# Interface preferences of a minibinder against a DUF4189 protein

The binder covers a surface of the DUF4189 domain-containing protein from an unclassified *Shimia* that comprises a largely acidic helix and neighbouring strands bearing aromatic side chains. A helical minibinder of 90 residues meets this surface mainly through its third helix and the preceding loop. All structures are model-generated, and the effects on binding are predicted from them, not measured.

Target sequence: MRFIKPMLGLILLVQASASRAGDCGYEACWGAVAIGPNGAWGYSHSQQSESEARLSVRSACEDDCNVIETFYNACGVLAEASNGGWGFGTADTTARAAETALEYCDGYGSNCEVRVWVCSK

Starting binder: MKKKKKKAAANAAAAAASSEMTEEEKKKMLKMMKEHREEKKEMEEAFADVNPDDLSDEESWEEFRRALSEFMLLRIRIRRLIRALRRKKR

Modelled complex:
Amino acid sequence: MRFIKPMLGLILLVQASASRAGDCGYEACWGAVAIGPNGAWGYSHSQQSESEARLSVRSACEDDCNVIETFYNACGVLAEASNGGWGFGTADTTARAAETALEYCDGYGSNCEVRVWVCSK
Amino acid sequence: MKKKKKKAAANAAAAAASSEMTEEEKKKMLKMMKEHREEKKEMEEAFADVNPDDLSDEESWEEFRRALSEFMLLRIRIRRLIRALRRKKR
Repeated sequence: MRFIKPMLGLILLVQASASRAGDCGYEACWGAVAIGPNGAWGYSHSQQSESEARLSVRSACEDDCNVIETFYNACGVLAEASNGGWGFGTADTTARAAETALEYCDGYGSNCEVRVWVCSK
Repeated sequence: MKKKKKKAAANAAAAAASSEMTEEEKKKMLKMMKEHREEKKEMEEAFADVNPDDLSDEESWEEFRRALSEFMLLRIRIRRLIRALRRKKR
């Protein structure tokens, strides 16, 4: 009971204050997610092009990311296993993208966890 | 994580209770299961509306990331179990 209600309230407040994230003003709202071998990760969203999304996430990673995946008008997730295996998923919701990413990751390694996610719509 | 015996006993007791249920108890259980499914759906939708930059501190970010991972991995495991059980019926 200690933090269940405040945590639910916090989630609802974040949900209420989370803007219409897929409404970035472009026909294709490009995003990217990235991970690297030394624990680096990054994301970008609401970019006009794939190139800009990729460059933005590369900059966020300070060039320490060796896996970069782009997508548009969707959510993207990179999951990573303890052995460095990874999986990528993209879908119209974070939950479905994460499920895809974790399912692929589970095929290449163990102890898979979501490393980074973003929605760009 | 050394609560195996306690959890197993609680699970066995719950299973035994549910095997000899009255009609009223069946109705209550079905209602609780429906409410649980609705809560799961609401939680999935909350994940869909939250971006990393909406989470103001590292603890909230890590909690969200962990919750997302655990929830989706559980669903994957349940799905695989159901498929395996269906194959045994063939």

Each design is compared with the template, the best binder so far. Residues belong to the binder unless assigned to the target.

## 1. A9K/S18L/M72F

A9K/S18L/M72F is predicted to diminish binding. M72, in helix 3, rests against target A95, E99 and L102; phenylalanine trades target L102 for A98, and the binder shifts. A rigid ring may fit less well than flexible methionine, although the accompanying substitutions, both outside the interface, could contribute.

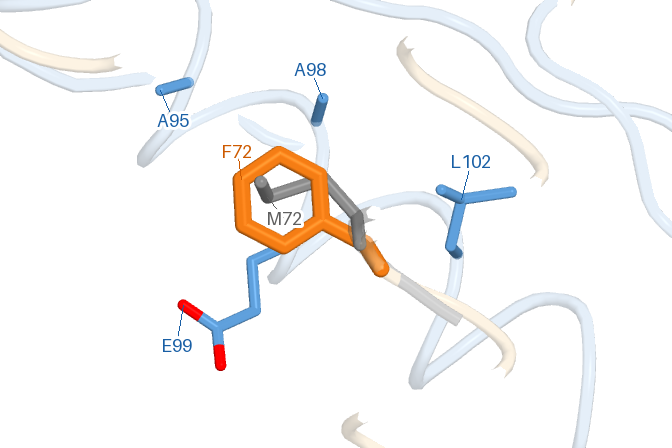
M72F beside target A95, A98, E99 and L102, with the old side chain gray, the new one orange and target residues blue. Only one of the repeated predictions is pictured each time, with dashes for its possible hydrogen bonds; a bond that most other predictions lack is treated as absent in the text.

## 2. R79K

R79K is predicted to be harmless but offers no gain, so the template stands. Lysine preserves the positive charge in helix 3 and the salt bridges to target E99 and E103.

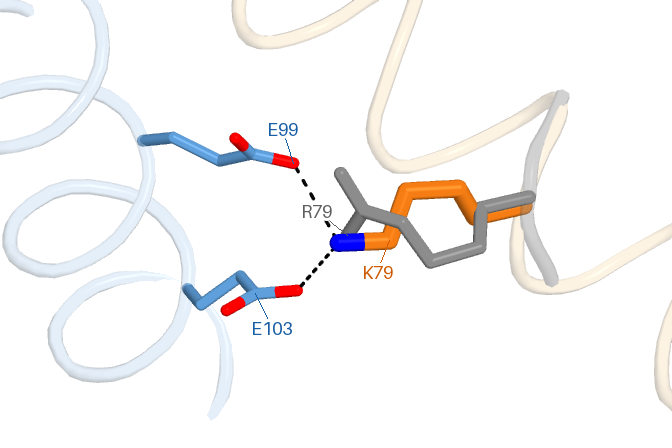
R79K with target E99 and E103.

## 3. D49G/L74Q/I76V

D49G/L74Q/I76V is more likely to bind, by the model, and becomes the template. Only position 76 touches the target, where valine, like isoleucine, meets E99, L102 and E103. Target D106 gains packing from L73 and a salt bridge from R77. The smaller valine may let helix 3 settle better, but its contribution is not isolated.

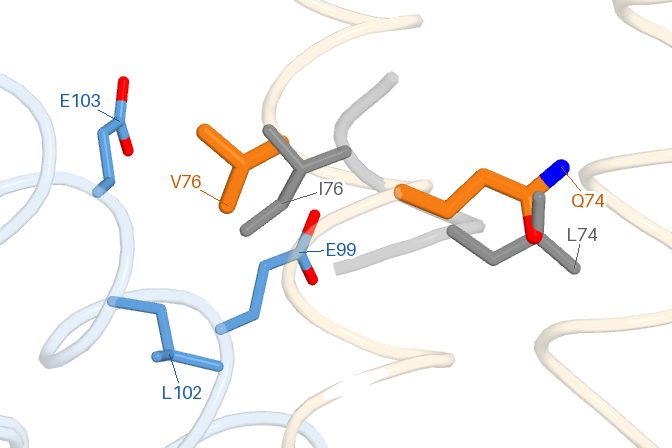
I76V and L74Q with target E99, L102 and E103.

## 4. L68H

L68H is predicted to be very harmful. Leucine in helix 3 nestles among target T94, A98 and V114, whereas the variant cannot be placed reliably. A polar ring probably suits this largely nonpolar patch poorly.

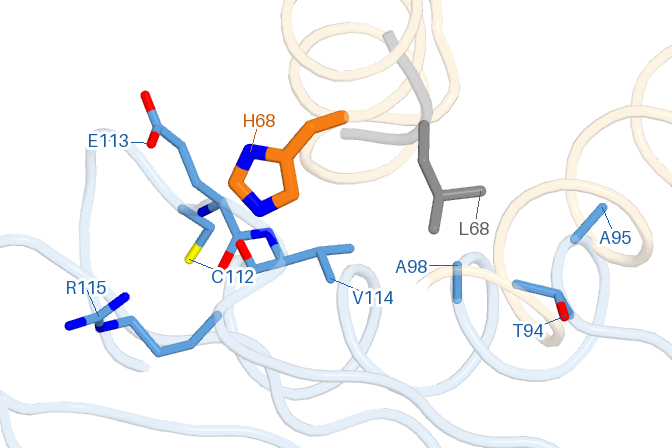
L68H, overlaid on the template's pose, near target T94, A98 and V114.

## 5. K3L/N51S/L73R

By the model, K3L/N51S/L73R is less likely to bind. Loop residue N51 lies against target V118 and C119 and hydrogen-bonds to the latter's backbone; serine, perhaps too short, only grazes target W117. Arginine at 73 exchanges packing on target D106 for polar bonds to target C112 and E113, while position 3 stays outside the interface.

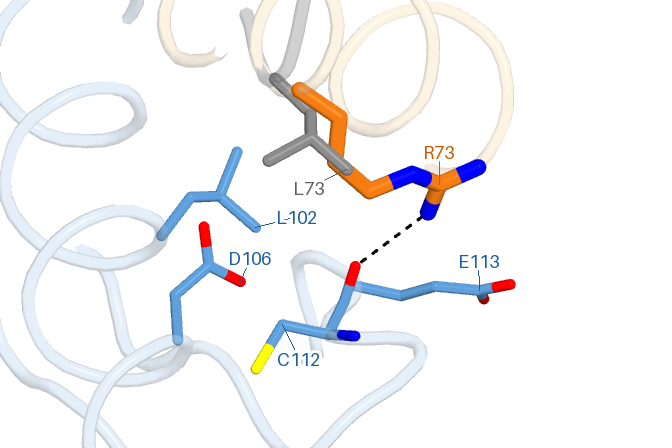
L73R with target L102, D106, C112 and E113.

## 6. D53N/S69Q/L73V

D53N/S69Q/L73V is predicted to diminish binding sharply, and no dependable pose emerges. In the template, D53 hydrogen-bonds to target Y43 and H45, S69 bonds to the backbone of target V114, and L73 covers target L102 and D106. Lost charge, crowding by glutamine or valine's shorter reach could each be responsible.

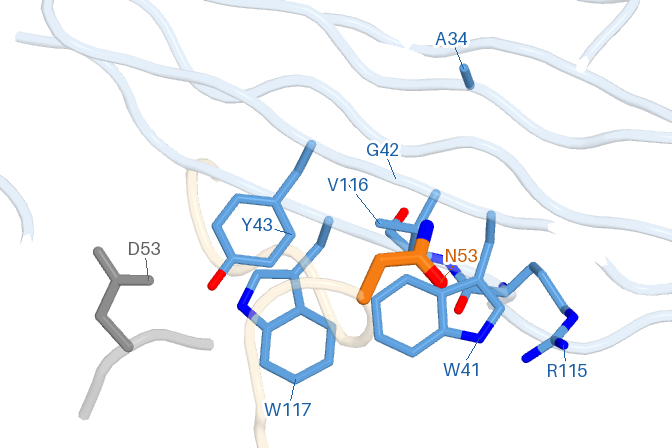
D53N, overlaid on the template's pose, with target W41, Y43 and W117.

## 7. R79S

R79S is predicted to boost binding and joins the template. Serine gives up the salt bridges to target E99 and E103 and merely brushes the former, while E44 gains contact with target T93. The contacts do not readily explain the improvement, but a positive charge at 79 appears dispensable.

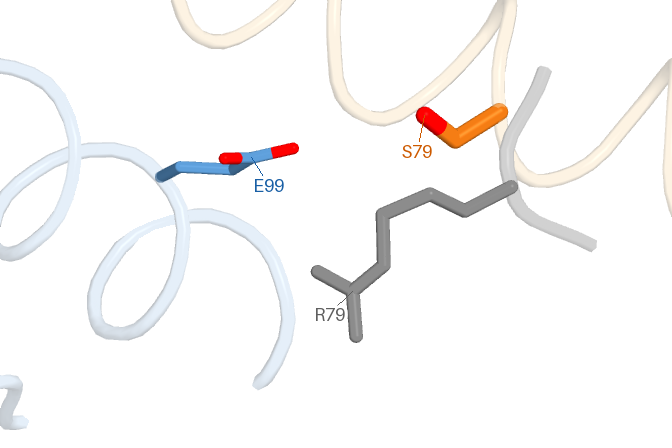
R79S near target E99, with the earlier binder overlaid on the new pose.

## 8. W61F/S69T/M72I

The model makes W61F/S69T/M72I far less likely to bind. These helix 3 positions keep their partners, yet E44 loses target T93 and R96, and R65 loses target W117. A smaller ring at 61, or branching near the backbone at 69 and 72, may disturb the fit.

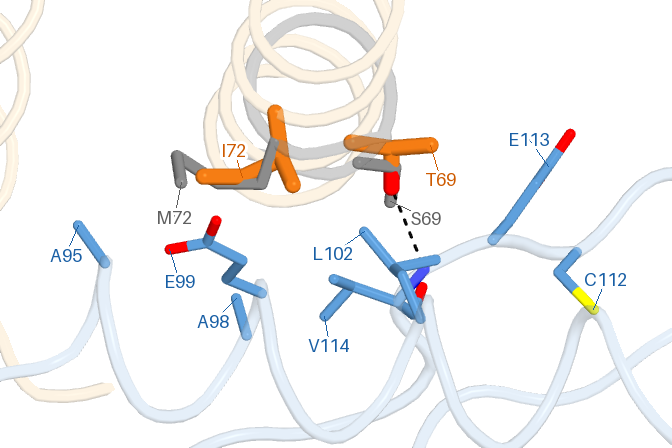
M72I and S69T with target A95, A98, E99, L102, E113 and V114.

## 9. A48I/N51E/R65H

A48I/N51E/R65H is predicted to be severely harmful, leaving the binder's placement uncertain. R65 normally pairs with target E113, bonds to the backbone of target V114 and lies along target R115 and W117. Histidine, shorter and mostly neutral, is unlikely to do the same. Glutamate at 51 also lacks asparagine's hydrogen-bond donor, so the cause remains ambiguous.

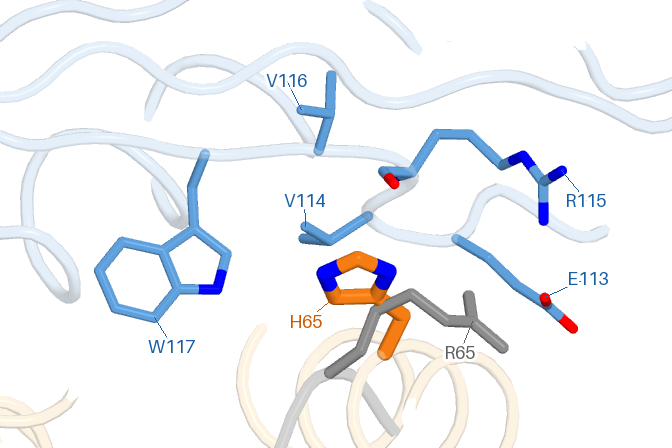
R65H with target E113, V114, R115 and W117.

## 10. W61K/L73R/R77M

W61K/L73R/R77M leaves predicted binding about unchanged and is not retained. The binder shifts, losing the aromatic packing of W61 on target W41 and W117 and the salt bridge from R77 to target D106. R73 reaches target N111 and the backbone of target C112, which may compensate.

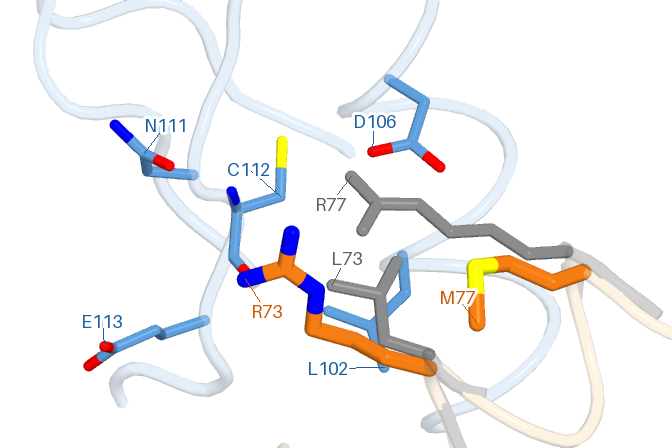
L73R and R77M with target L102, D106, N111 and C112.

## 11. E44Q/A67L/E70D

A large drop in binding is predicted for E44Q/A67L/E70D. Glutamine in helix 2 keeps target A95 and R96 but loses target T93; positions 67 and 70 make no lasting contact. Removing a negative charge near the target's arginine may matter, though the contacts hardly explain so large an effect.

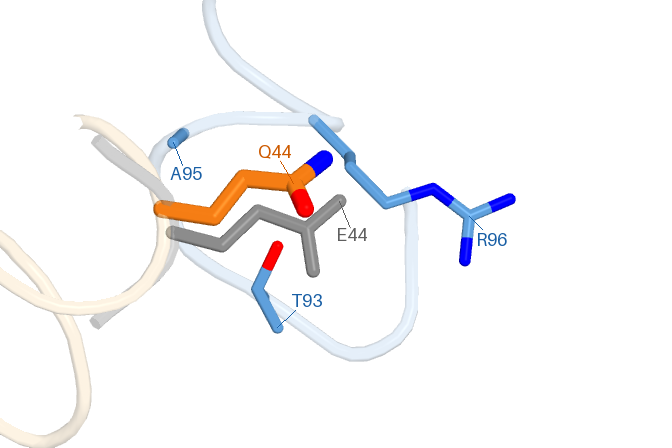
E44Q with target T93, A95 and R96.

## 12. K40Y/E44S/N51S

K40Y/E44S/N51S is predicted to be harmful. Tyrosine forfeits the salt bridge from K40 to target E99, S44 only skims target A95, and S51 loses the backbone bond to target C119. The binder shifts, plausibly because helix 2 and the loop loosen together.

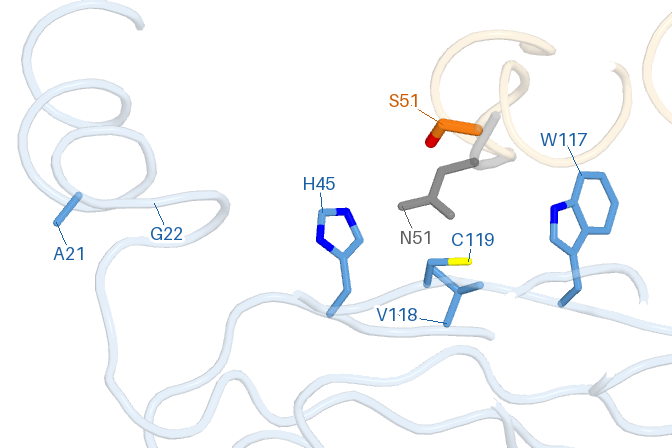
N51S with target W117, V118 and C119.

## 13. F64Y/F71M/R80Y

F64Y/F71M/R80Y is much less likely to bind, by the model. Y64 still meets target W117, and position 71 remains uninvolved. Y80 rests on target E103 but loses arginine's bond to that backbone and its salt bridge to target D106. This may unsettle helix 3, although the added hydroxyl at 64 could also be costly.

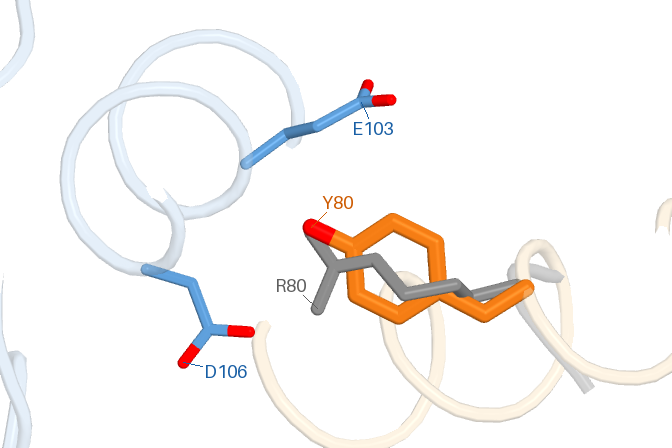
R80Y with target E103 and D106.

## 14. M1Q

M1Q is predicted to be neutral, and the template is kept. Neither side chain at the binder's N-terminus makes a lasting contact with the target.

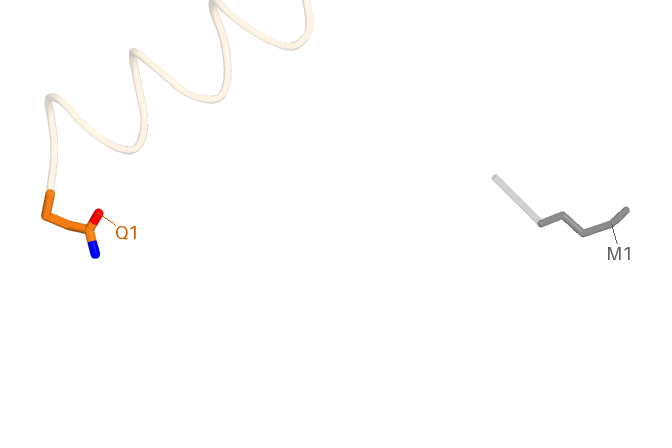
M1Q, with the earlier binder overlaid on the new pose and no target residue near enough to draw.

## 15. E44V/A46L/V50E

E44V/A46L/V50E is predicted to diminish binding greatly. V44 retains target T93 but loses target A95 and R96, and the pose moves. E50 keeps the backbone hydrogen bond to target W117, and position 46 has no partner. Losing the glutamate at 44 is again a plausible but unisolated cause.

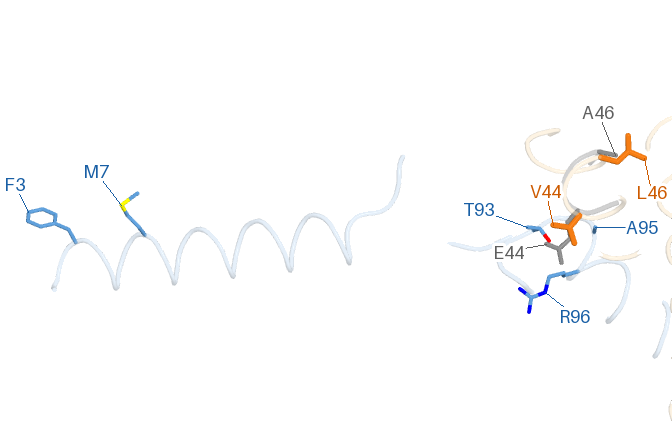
E44V and A46L with target T93, A95 and R96.

## 16. D53L

D53L alone is predicted to be highly harmful. Leucine touches target H45 but cannot reproduce aspartate's hydrogen bond to it. The binder shifts and N51 loses target V118, suggesting that the polar contact helps position the loop.

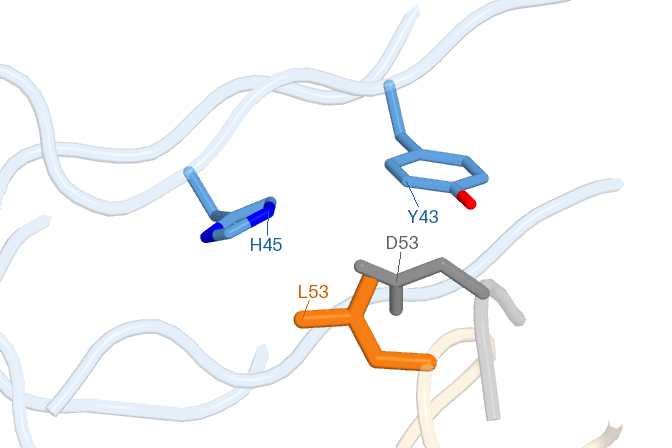
D53L with target Y43 and H45.

## 17. N51S/D53E/L73R

By the model, binding is far less likely with N51S/D53E/L73R. E53 still bonds to target H45 and R73 reaches the backbone of target C112, but S51 again loses target V118 and C119. Since design 5 shares N51S/L73R with a milder penalty, the longer acid may add strain, although the templates differ.

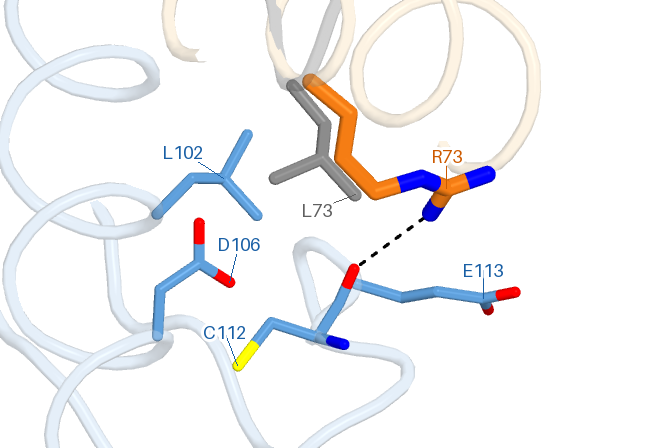
L73R with target L102, D106, C112 and E113.

## 18. P52Y

P52Y is predicted to diminish binding severely. Proline fits against target Y43, W117 and V118, whereas the variant has no trustworthy pose. Tyrosine may be too bulky here, and it removes a backbone constraint that probably shapes the loop.

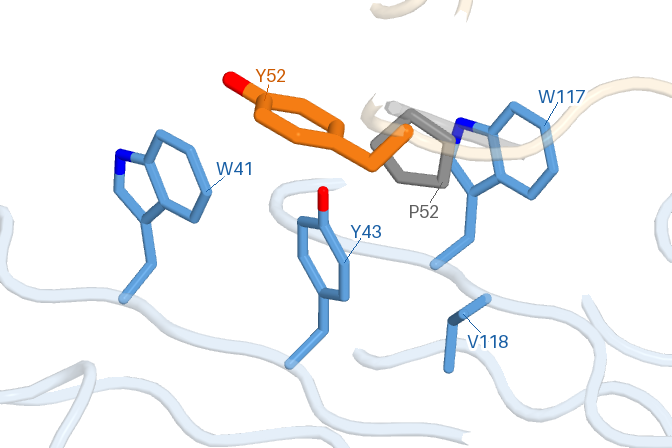
P52Y with target W41, Y43, W117 and V118.

## What the target wants from a binder

The best design carries D49G/L74Q/I76V/R79S and is, by the model, far more likely to bind than the starting sequence.

Final binder: MKKKKKKAAANAAAAAASSEMTEEEKKKMLKMMKEHREEKKEMEEAFAGVNPDDLSDEESWEEFRRALSEFMLQRVRISRLIRALRRKKR

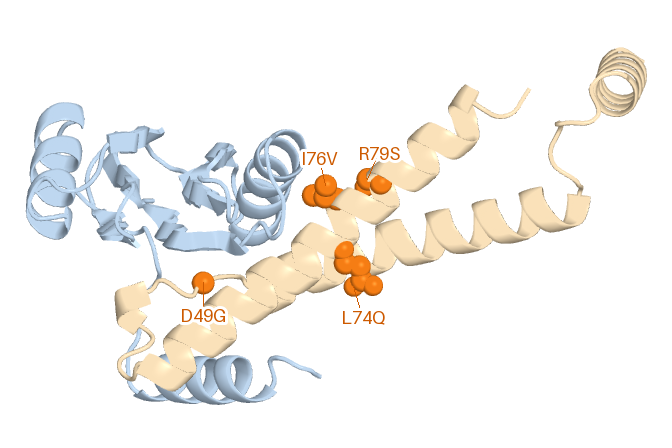
The final complex, with the target pale blue, the binder pale orange and side chains that differ from the start as orange spheres.

Over the target's strands, the predictions favor a loop with compact proline at 52, aspartate at 53 and, on less direct evidence, asparagine at 51. In helix 3 they favor nonpolar leucine at 68. Combined substitutions also suggest keeping arginine at 65 and 80 opposite target E113 and D106, small serine at 69, flexible methionine at 72, valine at 76 and, in helix 2, glutamate at 44.

Not every salt bridge is useful, since serine outperforms arginine at 79 in the model. The clearest changes to avoid are a polar ring at 68, a bulky aromatic at 52 and a hydrophobic replacement at 53.